The target was a protein-tyrosine-phosphatase from Phaffomycetaceae, with the sequence MMMDQFQNKHAMANNISQLQPQKLSSNVWIGPLNSVAQNVFLSQNNIKYIIGIMPSQKCVYYLKSFSNDTSCCVSFDPNFNIQKLTEDEGELIMKFNSKFSNNLSYITDNKLSNSIITNIDFQKMLSDYLTLIHSIQEKDPQCGILLFSLNGNDNVLSTFAMAGIIDQHNCDISSAFSYLRSIRPSVAPIDEFGYYAHELMKFQLNNKALKQFGGDDGSTPTKIKRDARDALGEEGDIHHHSPRNVKRTIL

The starting design was a minibinder of 88 residues, with the sequence SKEEIIEFLENIGRYAAVPAFEILDKSEDASEEDERDAVSRFEKLMKRVKELISTSDLSDPESVAEVLVQIAKLSREFLREVRRSLRR

Computed backbone of the complex, before any changes:
Amino acid sequence: MMMDQFQNKHAMANNISQLQPQKLSSNVWIGPLNSVAQNVFLSQNNIKYIIGIMPSQKCVYYLKSFSNDTSCCVSFDPNFNIQKLTEDEGELIMKFNSKFSNNLSYITDNKLSNSIITNIDFQKMLSDYLTLIHSIQEKDPQCGILLFSLNGNDNVLSTFAMAGIIDQHNCDISSAFSYLRSIRPSVAPIDEFGYYAHELMKFQLNNKALKQFGGDDGSTPTKIKRDARDALGEEGDIHHHSPRNVKRTIL
Amino acid sequence: SKEEIIEFLENIGRYAAVPAFEILDKSEDASEEDERDAVSRFEKLMKRVKELISTSDLSDPESVAEVLVQIAKLSREFLREVRRSLRR
């Protein structure tokens, strides 16, 4: 009888751990939908930003239904299609954006001005996410951020979390997933990521290249000038403005 | 602390919203009225959860374990109600 009671309590406790938000970094938490209404958690960790990774029409409805008025909310939805919304959904989206767009613009120095964030280019989605995270950390380093999806375990939410881990630690996908899994063991396995694993690979390679040049090569312009000159012919035409950099000026 | 225990127990009940909205999301026939009904039922669940917590001795580990069991039962009944409301 005592063993059965202990085993039941232990099994129940193990099943409960995934119901809670977990801390990814100094300021960022990850969790399921119920976390947005967990008032003691939100207050104790100074959560001022709630970021939903889910279909935006659902995100807006859930946040209206469950969240407190104390947080700035942002929705990231790679598949958002305004033309498929009902009239009521469109009204909720408009009210959501109207409520949060000014704070978003302020915190990001007008780099982000729409609280519904979507782009056909998923790399731009990840870039916008990191811009938001970095802007909050820079202007309000004591502010907490809650990253959520419905169950907190899906591949899309995990992709955004992993992008943050890769960005912060300059690590590969394998290491980022191991870290994420160590914090939140319930997340979907990496082989279920599909398309998003490909996008994380692209992101990892781009991130490594950026940090290599940004961190180490500021002192040897001659070698970099030759390499950059060879590479310019391979960059896309539209993105030739990439060189807001000193490398163009070393003429 | 007592406040941390209360928040923990309430959050166990609050998590029931996750499977409830998964049910609604998988239903192609679910309307906005079905979503509002599910939110209303969830509010009733949380009222019952809060009443259960308020009448329990949270300093006694056996009493806390019994509250967890009762929250699980209430959550399962809530989910059955959400499923039933979607049947034709």
């Amino acid at each position: 009888m005592m063993m059965d009671q202990f085993q039941n309590k232990h099994a129940m406790a193990n099943n409960i751990s995934q119901l809670q938000p977990q801390k990814l970094s100094s300021n960022v938490w990850i969790g399921p939908l119920n976390s947005v209404a967990q008032n003691v958690f939100l207050s104790q960790n100074n959560i001022k930003y709630i970021i939903g990774i889910m279909p935006s029409q659902k995100c807006v409805y859930y946040l209206k239904s469950f969240s407190n008025d104390t947080s700035c909310c942002v929705s990231f939805d790679p598949n958002f299609n305004i033309q498929k919304l009902t009239e009521d959904e469109g009204e909720l989206i408009m009210k959501f954006n109207s409520k949060f767009s000014n704070n978003l613009s302020y915190i990001t120095d007008n780099k982000l001005s729409n609280s519904i964030i979507t782009n056909i280019d998923f790399q731009k989605m990840l870039s916008d996410y990191l811009t938001l995270i970095h802007s909050i950390q820079e202007k309000d380093p004591q502010c907490g951020i809650l990253l959520f999806s419905l169950n907190g375990n899906d591949n899309v939410l995990s992709t955004f979390a992993m992008a943050g881990i890769i960005d912060q630690h300059n690590c590969d996908i394998s290491s980022a997933f191991s870290y994420l899994r160590s914090i939140r063991p319930s997340v979907a396995p990496i082989d279920e990521f599909g398309y998003y694993a490909h996008e994380l690979m692209k992101f990892q390679l781009n991130n490594k290249a950026l940090k290599q040049f940004g961190g180490d090569d500021g002192s040897t312009p001659t070698k970099i000038k030759r390499d950059a000159r060879d590479a310019l012919g391979e960059e896309g035409d539209i993105h030739h403005h990439s060189p807001r950099n000193v490398k163009r000026t070393i003429l | 602390s007592k406040e941390e225990i209360i928040e923990f127990l309430e959050n166990i009940g609050r998590y029931a919203a996750v499977p409830a909205f998964e049910i609604l999301d998988k239903s192609e026939d679910a309307s906005e009225e079905d979503e509002r009904d599910a939110v209303s039922r969830f509010e009733k669940l949380m009222k019952r959860v809060k009443e259960l917590i308020s009448t329990s001795d949270l300093s006694d580990p056996e009493s806390v374990a019994e509250v967890l069991v009762q929250i699980a039962k209430l959550s399962r009944e809530f989910l059955r109600e959400v499923r039933r409301s979607l049947r034709r």

The site was largely helical. The binder's first helix ran from Ile16, Gln38 and Val40 of the target, past Leu19 and Asn34, to the loop bearing Leu150 and Asn151. Its second helix faced the target's Lys58, Tyr61 and Phe66, and its third reached Lys9. All structures and effects on binding described here were computed estimates, and none was measured. Each mutant was made from, and compared with, the best design so far, termed the template.

The E7M mutation worsened predicted affinity. Glu7 of the binder had rested against the target's Gln38 and Val40, whereas the mutant could not be placed reliably on the target. Methionine has a similar reach but no carboxylate, which suggested that the polar tip mattered.

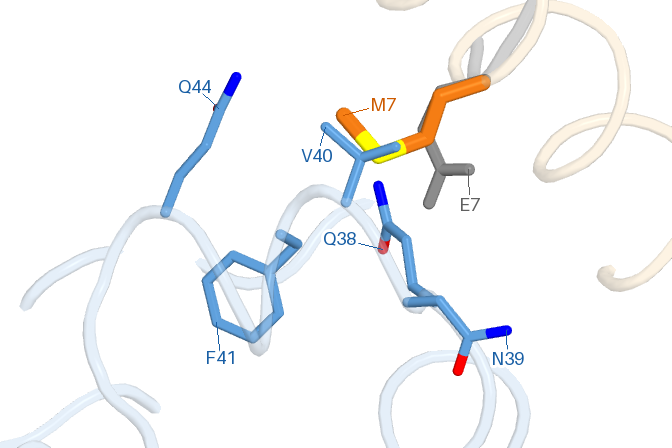
E7M laid onto the template's pose near target residues Gln38 to Phe41 and Gln44, with the old side chain gray, the new one orange and the target's residues blue. In every panel, a dashed line is a polar contact in that particular model; the text counts only contacts that most of the models share.

With A17S, the binder was expected to bind less avidly. Ala17, in the first helix, had only grazed the target's Leu33, and the mutant's placement was uncertain. A hydroxyl may have been unwelcome beside a leucine, and serine also favors helices less than alanine does.

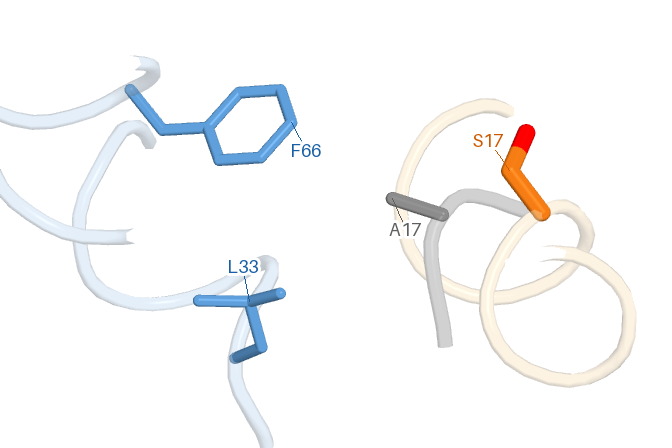
A17S laid onto the template's pose, with Leu33 and Phe66 of the target.

In the case of A65D, modelled binding improved, and the mutant became the template. Neither alanine nor aspartate made a lasting contact with the target from this third-helix position, so the contacts did not explain the gain.

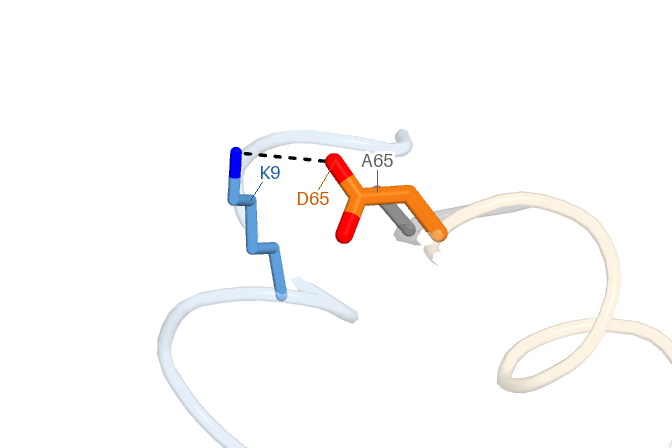
A65D, with Lys9 of the target.

Predicted binding after E3I/E32D/E35Y improved, and all three mutations were carried forward. In the second helix, Glu35 had formed a salt bridge with the target's Lys58 and a hydrogen bond with Tyr62, and had lain against Tyr61. Tyr35 hydrogen-bonded to Lys58 and offered Tyr61 an aromatic neighbor, while the binder's Asp25 took up a hydrogen bond to Tyr62. Ile3 touched the target's Val40 more lightly than Glu3 had, and Asp32, like Glu32, remained near the target's acidic Asp88 and Glu89. No single mutation could be credited.

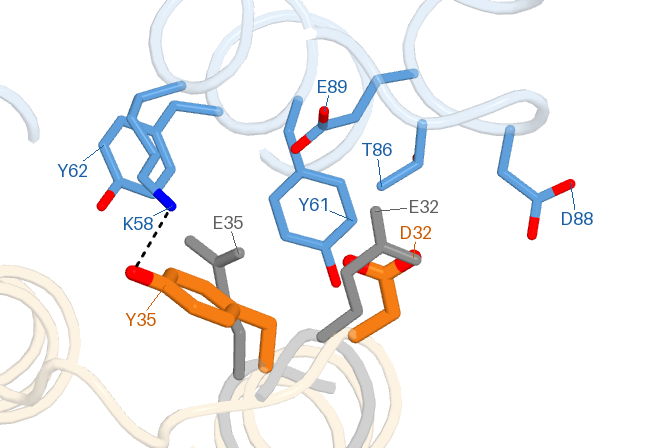
E35Y and E32D, with Lys58, Tyr61, Tyr62, Thr86, Asp88 and Glu89 of the target.

For the F8T/V18M/D25E mutant, computed affinity declined sharply, and no dependable binding arrangement emerged. All three positions lay in the first helix. Phe8 had covered the target's Ile16, Val18 had fitted against Leu150 and Asn151, and Asp25 had met Lys58 and Tyr62. Threonine offered less hydrophobic surface and the other two replacements were longer than the originals, so any of them could have spoiled the fit.

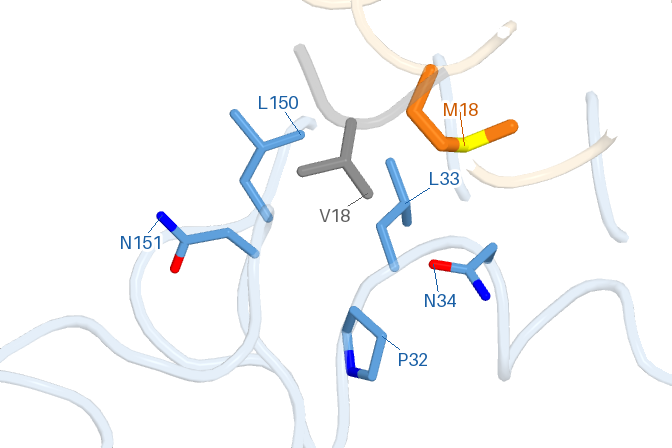
V18M, with Pro32, Leu33, Asn34, Leu150 and Asn151 of the target.

Incorporating N11D/D25G/R36Y was predicted to reduce affinity greatly, and left the binder's position unresolved. Asn11 had hydrogen-bonded to the target's Asn34 and lain against Gln38, and aspartate lacks its donor group. Glycine removed the side chain that reached the target's Lys58 and Tyr62, while Arg36 had only brushed Tyr61. The individual effects could not be separated.

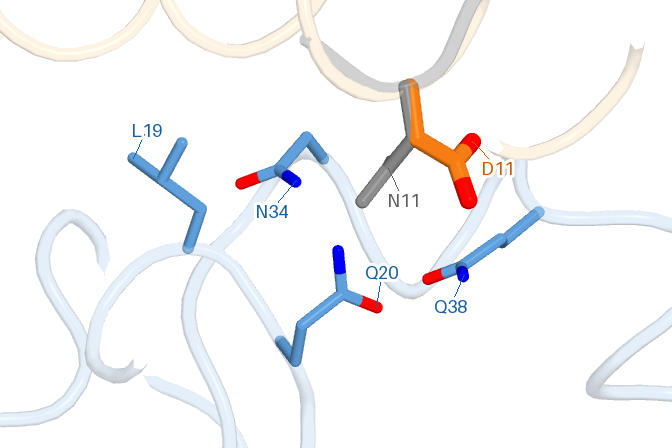
N11D laid onto the template's pose, with Leu19, Gln20, Asn34 and Gln38 of the target.

The Y15R mutation lowered predicted affinity. Tyr15, midway along the first helix, had nestled against the target's Leu19, Pro32 and Asn34. Arg15 kept Leu19 and Asn34 and reached Gln18, hydrogen-bonding to its backbone, but gave up Pro32. The binder shifted, and its Val39 parted from the target's Tyr61. A flat ring apparently suited this partly hydrophobic patch better than a flexible, charged chain.

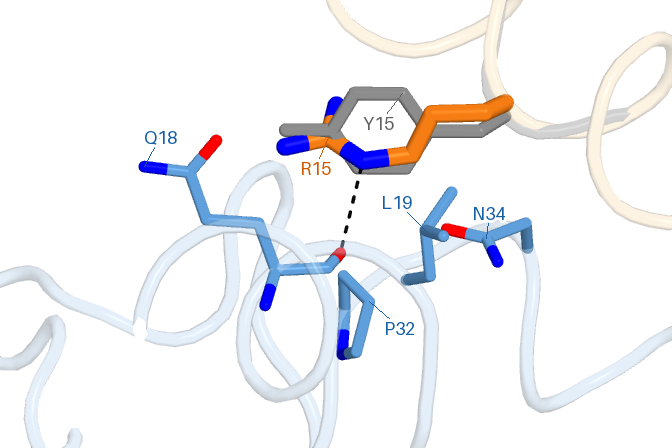
Y15R, with Gln18, Leu19, Pro32 and Asn34 of the target.

With F42L, the binder was expected to bind more avidly, and this mutant became the template. Leu42, in the second helix, lay against the target's Phe66 as Phe42 had, and the binder's Phe21 gained contact with the target's Leu33. The smaller side chain may have let the neighboring hydrophobic groups settle more closely.

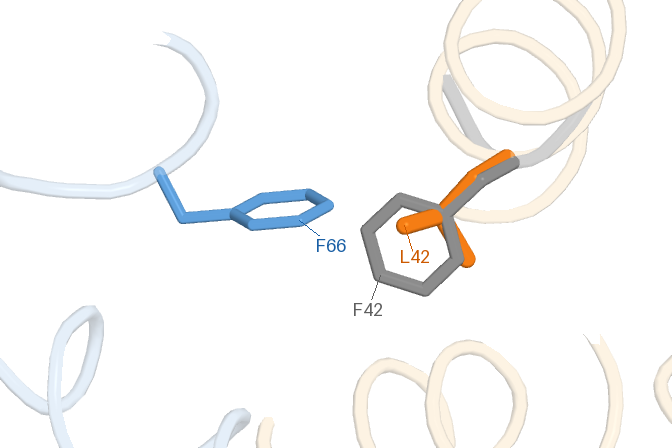
F42L, with Phe66 of the target.

As for E7M/R36K/S54E, modelled binding suffered. In this template Glu7 hydrogen-bonded to the backbone of the target's Asn39, Val40 and Phe41, besides lying against Gln38 and Val40, but Met7 retained only the contact with Val40. Arg36 had rested on the target's Tyr61 and made a backbone hydrogen bond with it, whereas Lys36 lost both and sat near the like-charged Lys64 of the target. Position 54 made no persistent contact in either form. The result agreed with that of E7M alone, although the other mutations may have contributed.

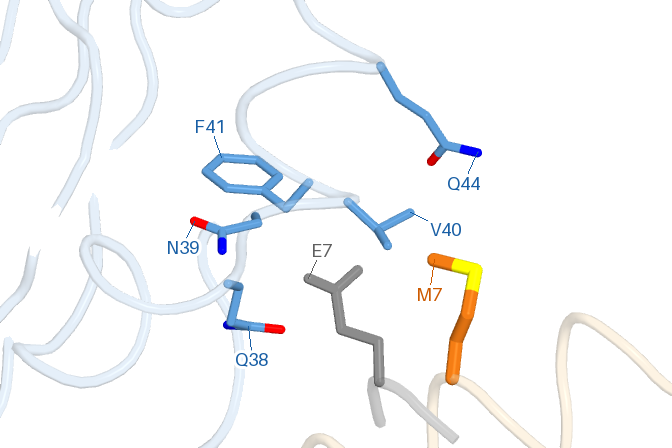
E7M, with Gln38, Asn39, Val40, Phe41 and Gln44 of the target.

Predicted binding after I12V/R36K/R84E deteriorated severely, and the complex could not be modelled with confidence. Valine shortened a side chain that had reached the target's Leu19, and lysine replaced the arginine lying on Tyr61. Arg84, in the third helix, had no regular partner on the target, though its replacement reversed a charge. Which change was responsible remained unclear.

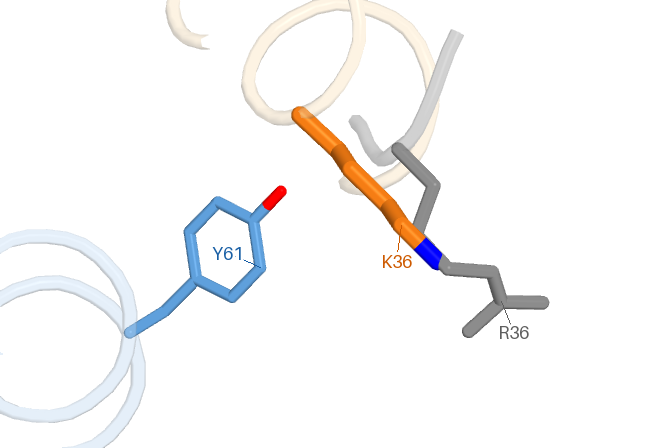
R36K, with Tyr61 of the target.

For the N11A/R36K/M46K mutant, computed affinity fell steeply, again without a trustworthy placement. Alanine removed the amide through which Asn11 hydrogen-bonded to the target's Asn34, Gln38 and Leu19 backbone. Arg36 was once more exchanged beside the target's Tyr61, and a charge replaced Met46, a second-helix residue with no consistent target contact.

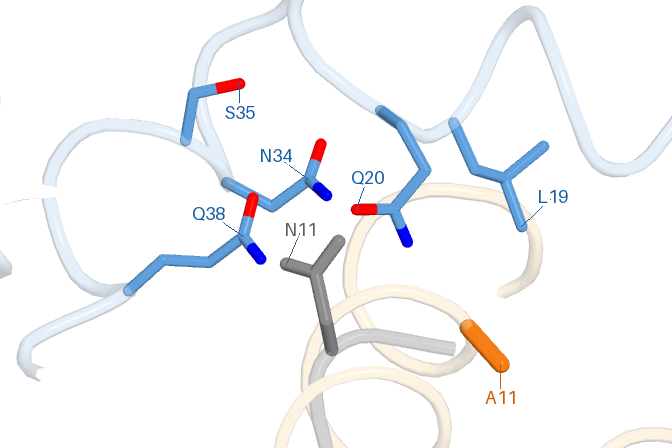
N11A laid onto the template's pose, with Leu19, Gln20, Asn34, Ser35 and Gln38 of the target.

Incorporating N11A alone was predicted to reduce affinity greatly. Ala11 merely skimmed the target's Gln20, Asn34 and Gln38, and the hydrogen bonds of Asn11 were gone. The binder shifted, and its Glu7 lost contact with the target's Gln38 and the backbone of Asn39 and Val40. The amide, able both to donate and to accept hydrogen bonds, therefore seemed to hold this part of the helix in register.

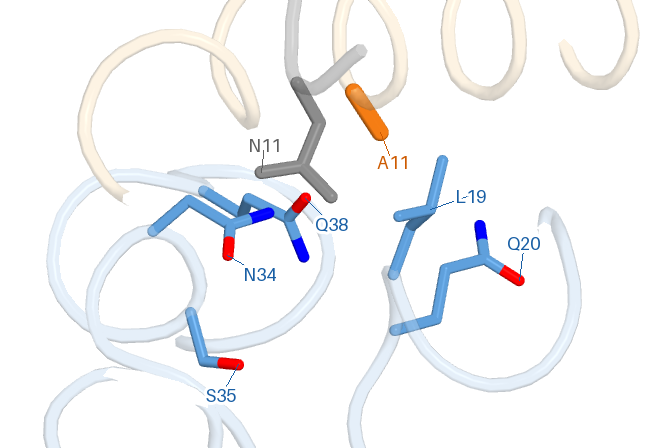
N11A, with Leu19, Gln20, Asn34, Ser35 and Gln38 of the target.

The single mutation M46K markedly worsened predicted affinity. Neither residue engaged the target steadily, yet the binder moved and Glu7 lost the same contacts as with N11A. Direct contacts did not account for this, but methionine may have supported packing between the binder's own helices.

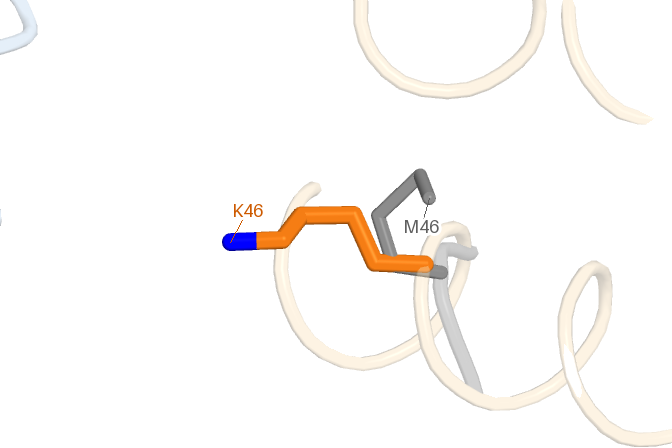
M46K, with the old binder laid onto the new pose and no target residue close enough to be drawn.

With D25E, the binder was expected to bind far less avidly. Asp25 had formed a salt bridge with the target's Lys58, whereas Glu25 only glanced off Leu150. The binder shifted, separating its Phe8 from the target's Ile16 and its Glu7 from the backbone of Val40 and Phe41. Since the charge was unchanged, side-chain length was the likely cause.

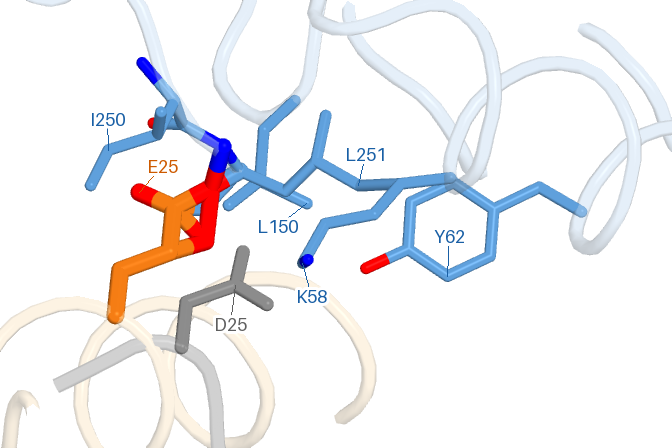
D25E, with Lys58, Tyr62, Leu150, Ile250 and Leu251 of the target.

In the case of I3V, modelled binding suffered badly. Ile3 had made only faint contact with the target's Val40, and Val3 made none that lasted. The binder's Ile12 gained contact with the target's Ile16, but Glu7 lost Gln38 and its hydrogen bonds to Asn39 and Val40. Isoleucine may have steadied the start of the helix, although so light a contact hardly explained so large an effect.

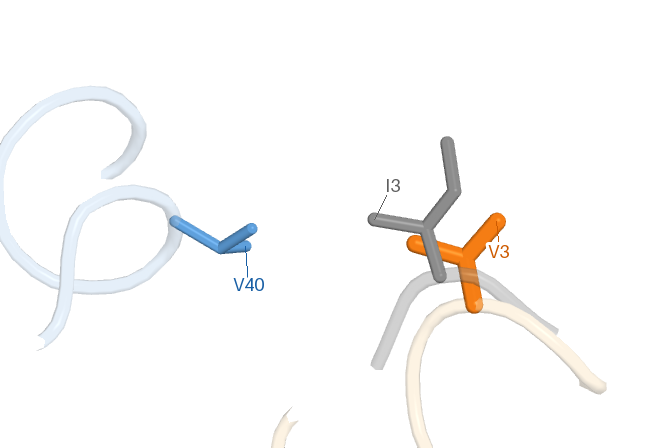
I3V, with Val40 of the target.

The best design overall carried E3I/E32D/E35Y/F42L/A65D. It was predicted to bind far better than the starting design, with a confidently modelled interface, and its sequence was SKIEIIEFLENIGRYAAVPAFEILDKSEDASDEDYRDAVSRLEKLMKRVKELISTSDLSDPESVDEVLVQIAKLSREFLREVRRSLRR

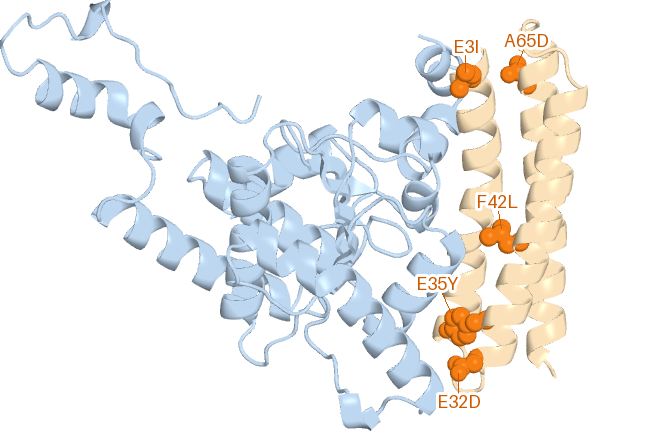
The whole final complex, with the target pale blue, the binder pale orange and the side chains that differ from the start as orange spheres.

Taken together, the predictions favored a first helix secured by precise polar groups: Glu7 against the target's backbone from Asn39 to Phe41, the Asn11 amide among Leu19, Asn34 and Gln38, and the short carboxylate of Asp25 at Lys58. Between these, an aromatic Tyr15 was preferred on the target's Leu19 and Pro32. Phe8, Ile12, Val18 and Phe21 supplied further hydrophobic contact, although none was tested alone. In the second helix, the predictions favored leucine over phenylalanine against the target's Phe66 and, less certainly, Tyr35 and Arg36 beside Tyr61. They disfavored removing the polar groups at binder positions 7 and 11, lengthening Asp25 or replacing Tyr15 with arginine. Residues with little or no target contact also mattered, as Ile3, Ala17, Met46 and Asp65 were each preferred to the alternative compared with them.